Side chains at the interface of a nanobody and a CRM domain protein

The target is a CRM domain-containing protein from Lactobacillaceae, and the sequence used here may be just one domain of it.

Target sequence: MIIKGKKNSFLRGKAQTIKPLIQIGHEGLSDNLLDQIELQVNKNELIKISLLQNTMVDANGLIDALTEFDDQIVPVQTIGSKVVIYKKAPKIKNRKISLELEKI

The binder is a nanobody of 118 residues, numbered sequentially along the chain rather than by an antibody scheme.

Starting sequence: QGQLVESGGGLVQPGGSLRLSCADAGDTSGKFLTAWYRQAPGKERELVARILSLGITSYADFVKGRFTISRDNAKSTLYLQMNSLKPEDTAMYYCARGLTRNPDNYYWGQGTRVTVSA

In silico complex, binder last:
Amino acid sequence: MIIKGKKNSFLRGKAQTIKPLIQIGHEGLSDNLLDQIELQVNKNELIKISLLQNTMVDANGLIDALTEFDDQIVPVQTIGSKVVIYKKAPKIKNRKISLELEKI
Amino acid sequence: QGQLVESGGGLVQPGGSLRLSCADAGDTSGKFLTAWYRQAPGKERELVARILSLGITSYADFVKGRFTISRDNAKSTLYLQMNSLKPEDTAMYYCARGLTRNPDNYYWGQGTRVTVSA
Repeated sequence: MIIKGKKNSFLRGKAQTIKPLIQIGHEGLSDNLLDQIELQVNKNELIKISLLQNTMVDANGLIDALTEFDDQIVPVQTIGSKVVIYKKAPKIKNRKISLELEKI
Repeated sequence: QGQLVESGGGLVQPGGSLRLSCADAGDTSGKFLTAWYRQAPGKERELVARILSLGITSYADFVKGRFTISRDNAKSTLYLQMNSLKPEDTAMYYCARGLTRNPDNYYWGQGTRVTVSA
């Protein structure tokens, strides 16, 4: 799924002020790391992931793995070694950014 | 839209081993995740093990340590090595192919029966 237009611009604007929550290093992707990313995006809806200098994982590979892992994950932006993803939280109590998107 | 054909099921005693195979005639290698599911009588179909397209594997909690999922891309064949089998592993076992972990749009095989009986 891809979010386009004003909604994507809104998400990119939000992403400018968030810090990377997860870093991917030389050990690369694992089932445990994918589970950790899922937990964080389910709670925060918009997260930034940093690809460390020593990783063999590139941004496109990360995005492919994440969207295969969870088809509700939407890639928002890639800048340098940073990847931003969005997901509408499954729990209503965690829906903050998704509620703002609905008004756009 | 290829066919998925499972084999290798049968009757085995508790503690025994079986190796299930799934031939994937419609393989477009590198683009699909593949998985084993099972369904016991009166229960819903449940995930056993999964390989993502990049090779990352995962297992249901009940399986950890006893079963091993693998794939031979050259033969377009998915395997499930099942060791230390228990009576509660008795079920119809299905292989599946999909684009994501969401099973709603999976391609399913017809299944192979595994019976674990003392």

The site on the target is mostly helical. Helices supply Asp31, Leu34, Glu38, Gly61, Asp64, Ala65, Thr67, Glu68 and Phe69, while loops add Leu29, Ser30 and Asp71, making an acidic surface interspersed with hydrophobic side chains.

Every structure and outcome described here is computed, and none is measured in an experiment. Each design makes one substitution in the working design, meaning the best-ranked sequence up to that point.

1. Where does the Leu52Ile variant land relative to the starting design? Prediction: Below it. Leu52, in the binder's CDR2 loop, rests against target Glu68, whereas the isoleucine variant cannot be placed reliably on the target. Isoleucine is the same size but branches closer to the backbone, so shape may matter here as well as hydrophobicity. Leucine stays.

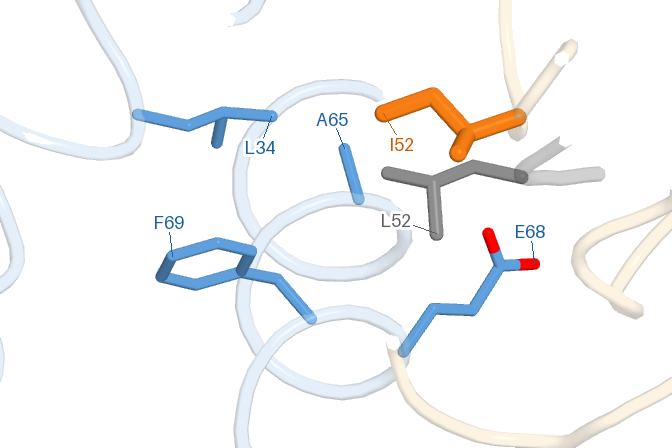
Leu52Ile, with the old side chain in gray, the new one in orange, and target Leu34, Ala65, Glu68 and Phe69 in blue. Here and below, any dashes link polar atoms that lie close in one sampled model; the text follows the consensus of the predictions, so the two can differ.

2. How does Arg101Asp affect the binder's recognition of the target? Prediction: Recognition suffers badly. Arg101, in the binder's CDR3, forms a salt bridge with target Glu38 and a backbone-to-backbone hydrogen bond with Glu68. It also lies against target Phe69 and hydrogen-bonds to that residue's backbone. The aspartate variant has no dependable bound structure, plausibly because a short, negative side chain loses arginine's reach and repels Glu38.

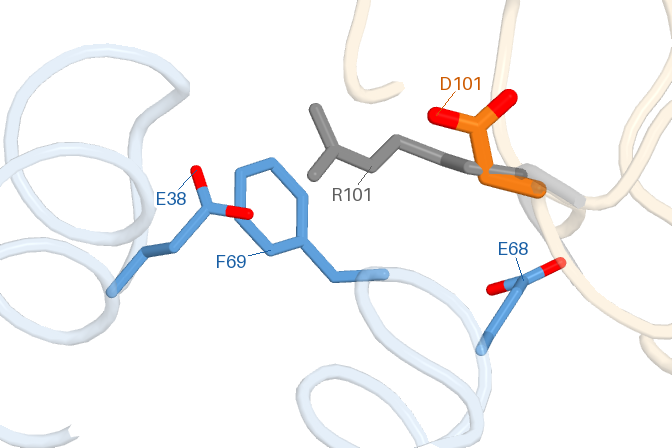
Arg101Asp, laid onto the earlier design's pose, with target Glu38, Glu68 and Phe69.

3. Is predicted binding diminished in the Thr100Ser variant? Prediction: No; it is greatly enhanced. At this CDR3 position, threonine and serine both sit against target Glu68 and Asp71 and hydrogen-bond to Asp71, so the contacts do not explain the gain. Perhaps dropping threonine's methyl group lets the loop settle more comfortably while keeping its hydroxyl. Ser100 joins the working design.

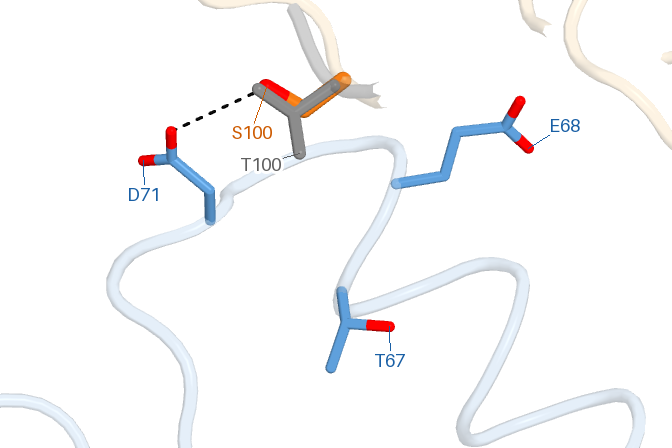
Thr100Ser beside target Thr67, Glu68 and Asp71.

4. Where does Thr34Ser rank against the working design? Prediction: Above it. Neither residue at this CDR1 position keeps up a contact with the target. Next door, binder Leu33 actually loses its packing and its backbone hydrogen bond with target Glu68. The contacts offer no reason for the improvement, which may come indirectly from the way the loop sits. Ser34 is carried forward alongside Ser100.

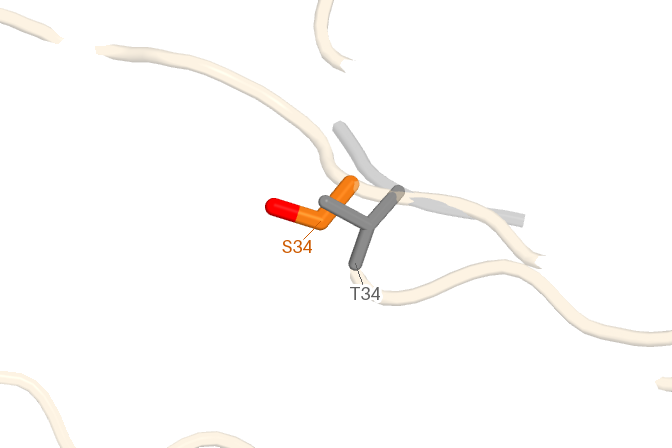
Thr34Ser, with no target residue close enough to be drawn.

5. What does Ser58Asn do to recognition of the target? Prediction: Recognition suffers. Ser58, in the binder's CDR2, leans on target Asp31. Asparagine keeps that contact and adds a hydrogen bond to the same residue, yet ranks lower. An extra hydrogen bond need not be a net gain: fitting in a larger amide and stripping away its water may cost more than the bond returns. The substitution is set aside.

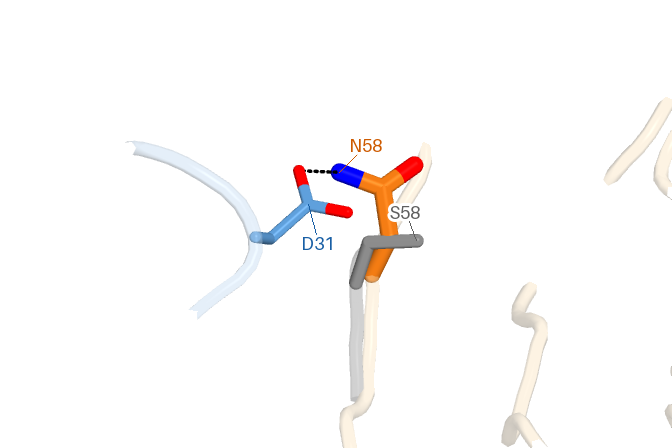
Ser58Asn next to target Asp31.

6. Is binding expected to weaken in the Ser100Asn variant? Prediction: Yes, sharply. The binder's Ser100 nestles against target Glu68 and Asp71 and hydrogen-bonds to the latter, but with asparagine no trustworthy complex emerges. Since serine also far outranks threonine, the likely preference is for a very small polar side chain, and the ability to form hydrogen bonds is not enough. Ser100 remains.

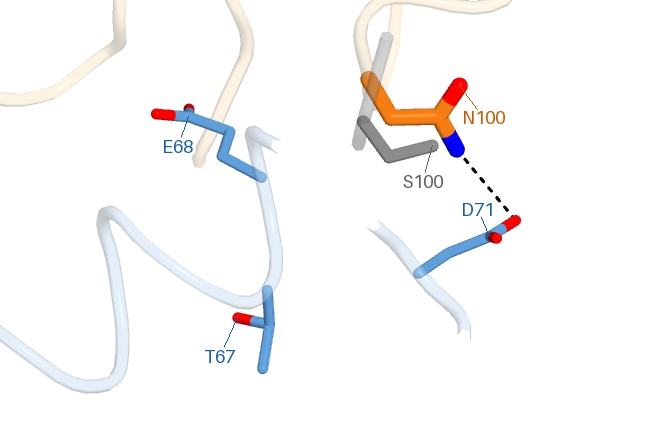
Ser100Asn with target Thr67, Glu68 and Asp71.

7. Where does the Lys31Tyr variant fall relative to the working design? Prediction: Far below it. Lys31, in the binder's CDR1, only grazes target Asp64 and Glu68, yet replacing it with tyrosine leaves the binder's placement uncertain. Opposite charges attract without close packing, so lysine may contribute more than its light contact suggests. A bulky, neutral ring would give up that attraction.

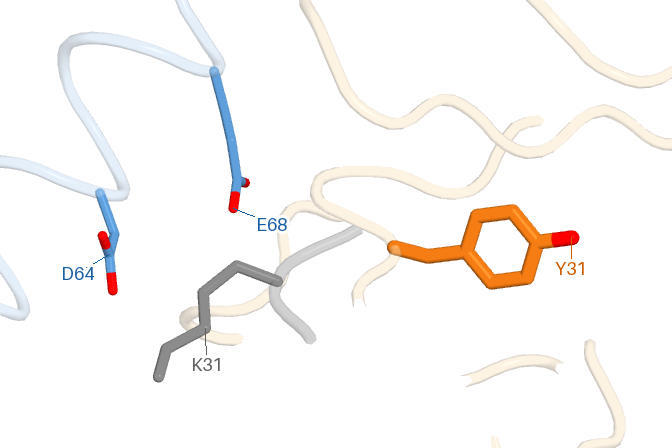
Lys31Tyr, superimposed on the earlier design's pose, with target Asp64 and Glu68.

8. What effect does Leu54Tyr have on recognition? Prediction: Recognition suffers greatly. In the working design, Leu54 of CDR2 just brushes target Leu29 and Gly61. Tyrosine presses against target Gly61, Asp64 and Ala65 and hydrogen-bonds to Asp64. Elsewhere, binder Leu33 regains its packing and backbone hydrogen bond with target Glu68, while binder Ser58 loses touch with target Asp31. The added contacts do not explain the drop, though the ring may push the binder into a poorer overall fit. Leucine is kept.

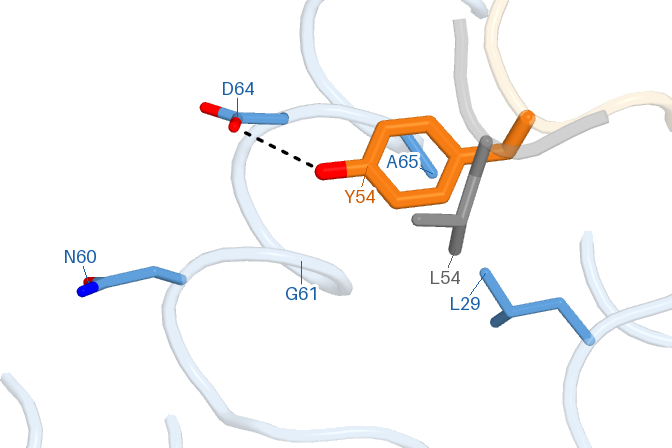
Leu54Tyr among target Leu29, Asn60, Gly61, Asp64 and Ala65.

9. Does Ser53Thr diminish modelled binding? Prediction: Yes, by a wide margin. Ser53, in the binder's CDR2, hydrogen-bonds to target Glu68 through both backbone and side chain. Threonine preserves these bonds and adds packing against Glu68, and binder Leu33 recovers its own packing and backbone hydrogen bond there. Nothing in those contacts accounts for the loss. One possibility is that the added methyl group strains a closely fitted arrangement, and serine is retained.

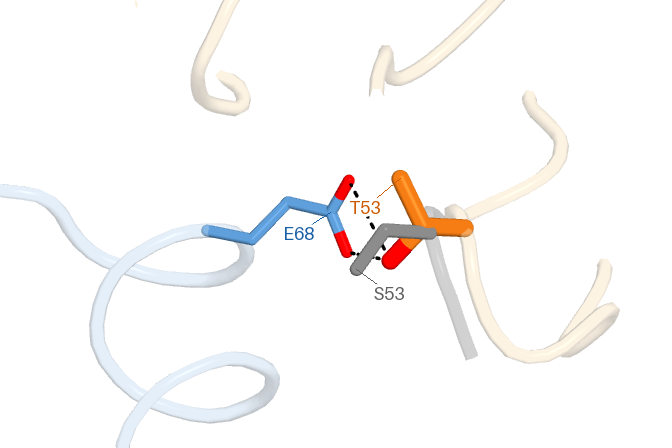
Ser53Thr beside target Glu68.

10. Where does Ser58Pro stand against the working design? Prediction: Far below it. The binder's Ser58 touches target Asp31, while the proline variant yields no reliable docked arrangement. Proline restricts the backbone and removes its amide hydrogen, which could distort this end of CDR2.

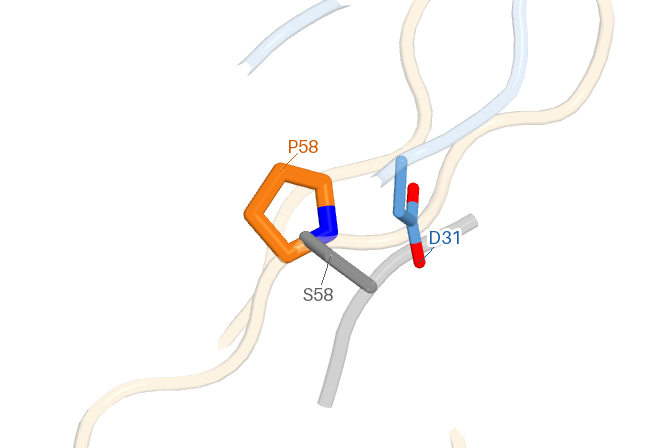
Ser58Pro with target Asp31.

11. How does recognition respond to Ser53Gly? Prediction: It suffers severely. Glycine removes the hydroxyl through which binder Ser53 engages target Glu68, and the complex can no longer be modelled with confidence. A backbone hydrogen bond remains chemically possible, but the missing side chain and a more flexible loop may together undo the fit. Taken with threonine, this suggests that both the hydroxyl and the size matter.

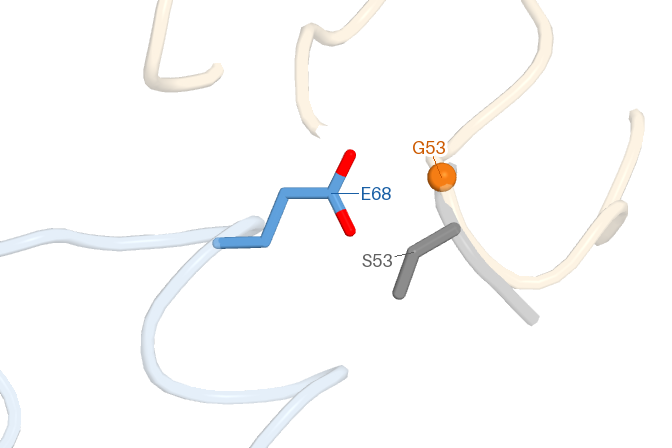
Ser53Gly next to target Glu68.

12. Is computed binding reduced in the Leu52Trp variant? Prediction: Yes, heavily. Binder Leu52 lies against target Glu68, but the tryptophan variant finds no convincing position on the target. Its large indole ring is probably too much for the available space. With isoleucine also ranking lower, the position seems to suit leucine's particular size and shape.

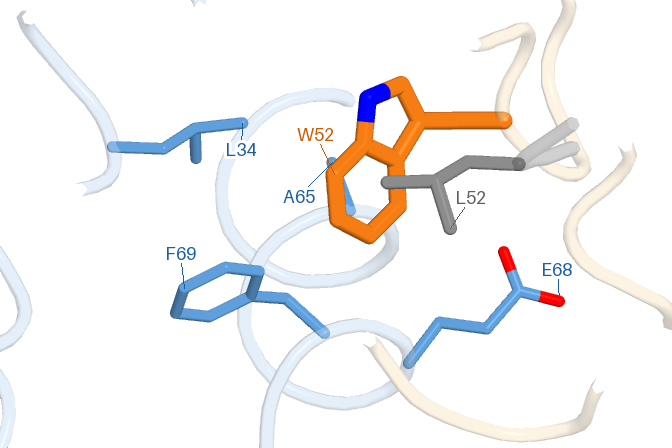
Leu52Trp with target Leu34, Ala65, Glu68 and Phe69.

13. Where does the Ser53Arg variant land relative to the working design? Prediction: Far below it. A positive charge might seem a natural partner for target Glu68, but serine's compact hydrogen bonding gives way to a complex too uncertain to interpret. Arginine is probably too long to reproduce that geometry. Like threonine and glycine, it leaves the binder's Ser53 in place.

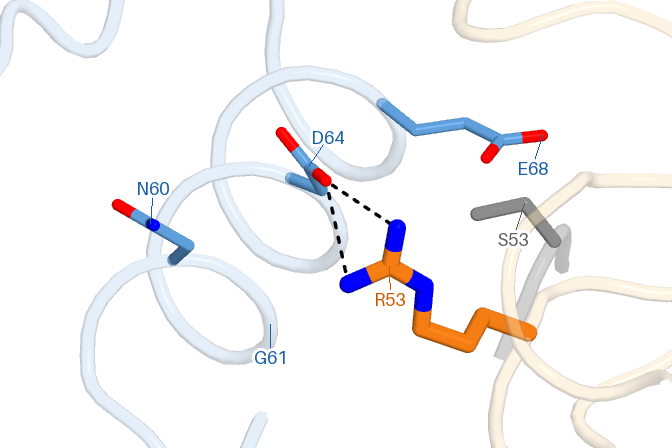
Ser53Arg among target Asn60, Gly61, Asp64 and Glu68.

14. What does Arg101Pro mean for recognition of the target? Prediction: Recognition suffers greatly. The binder's Arg101 ties together target Glu38, Glu68 and Phe69, and with proline no credible bound structure appears. Proline can neither form the salt bridge nor donate a backbone hydrogen bond, and it may bend CDR3. Since aspartate also fares very poorly, losing arginine's interactions is the simplest shared explanation.

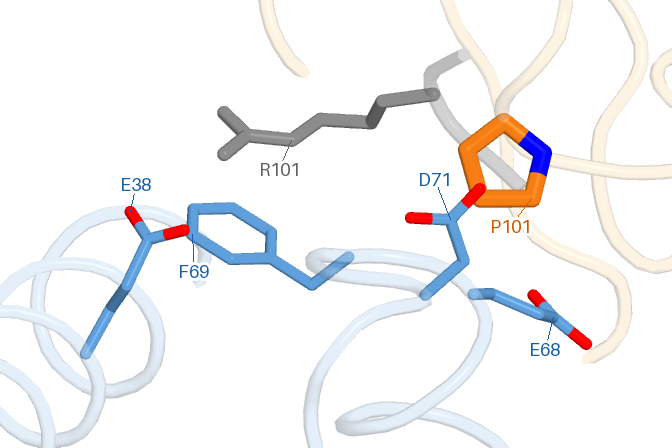
Arg101Pro, overlaid on the earlier design's pose, with target Glu38, Glu68, Phe69 and Asp71.

15. Is predicted binding diminished in the Ser58Ala variant? Prediction: No; it is enhanced. Alanine sits against target Asp31 as serine does, and binder Arg50 now forms a salt bridge with that same aspartate. A small, nonpolar side chain may leave Asp31 freer to pair with the arginine, without the competing polar group of serine or asparagine, or the backbone constraint of proline. Ala58 enters the working design.

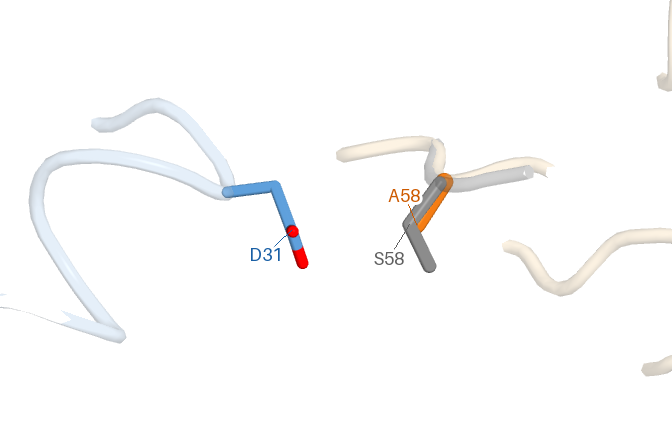
Ser58Ala beside target Asp31.

16. Where does Lys31Asn rank against the working design? Prediction: Below it. The binder's Lys31 makes glancing contact with target Asp64 and Glu68, while asparagine skims only Glu68. Like tyrosine, asparagine is neutral, which supports the inference that positive charge helps at this edge of the acidic site. Lysine stays.

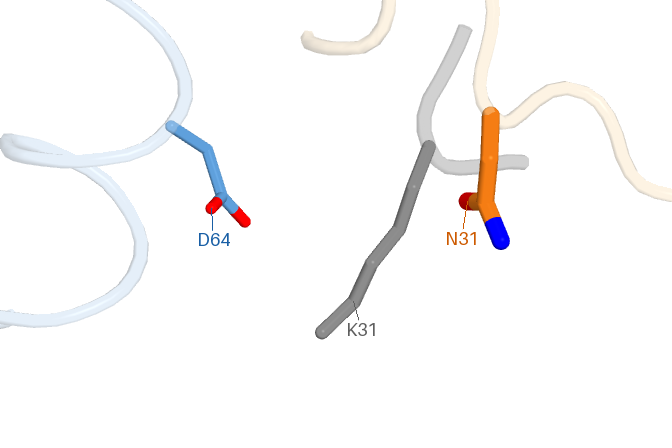
Lys31Asn with target Asp64.

17. How does Leu33Ile affect recognition? Prediction: Recognition looks essentially the same. In the working design, Leu33 of CDR1 scarcely reaches target Glu68. Isoleucine settles against that glutamate, but binder Leu52 loses its own packing there, so the gain and loss may cancel. The working design keeps leucine.

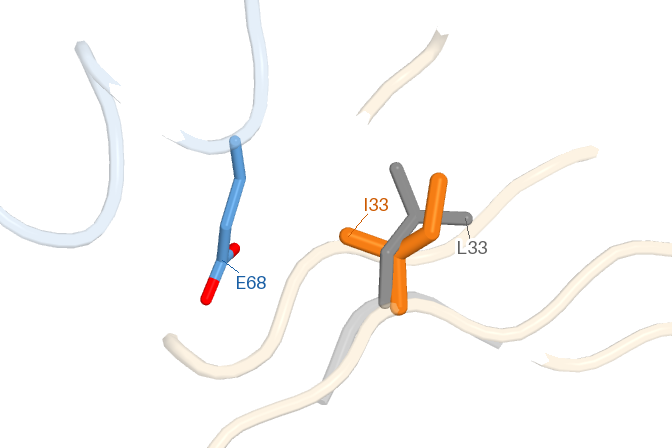
Leu33Ile next to target Glu68.

The best design overall combines Thr34Ser, Ser58Ala and Thr100Ser. It ranks far above the starting design, and its interface is predicted with confidence.

Final sequence: QGQLVESGGGLVQPGGSLRLSCADAGDTSGKFLSAWYRQAPGKERELVARILSLGITAYADFVKGRFTISRDNAKSTLYLQMNSLKPEDTAMYYCARGLSRNPDNYYWGQGTRVTVSA

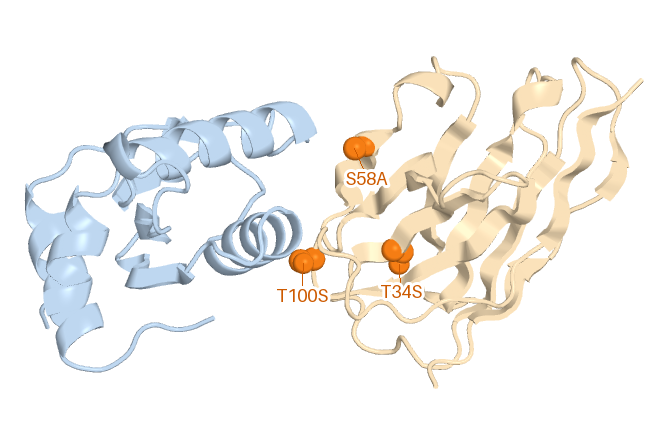
The whole final complex, with the target in pale blue, the binder in pale orange, and the side chains that differ from the start as orange spheres.

The predictions favor a binder that meets this acidic site mainly through CDR2 and CDR3. In CDR3, they favor arginine at 101 to span target Glu38, Glu68 and Phe69, with a small serine at 100 joining binder Asn102 in hydrogen bonding to target Asp71. In CDR2, serine at 53 and leucine at 52 hold target Glu68, while alanine at 58 accompanies the salt bridge from binder Arg50 to target Asp31. Binder Leu54 rests on target Gly61, and binder Ile56 covers target Leu29, Ser30, Asp31 and Leu34. The roles of Arg50, Ile56 and Asn102 come from modelled contacts alone, since no design varies them. In CDR1, the predictions prefer lysine at 31 and serine at 34, and accept either leucine or isoleucine at 33.

They disfavor replacing the binder's Arg101 or Ser53, removing the charge at 31, placing large aromatic rings at 52 or 54, and using isoleucine at 52, proline at 58, or asparagine at 58 or 100. Added contacts alone are a poor guide here: the predictions favor compact side chains close to the target's carboxylates, with positive charges where they appear to have room to reach.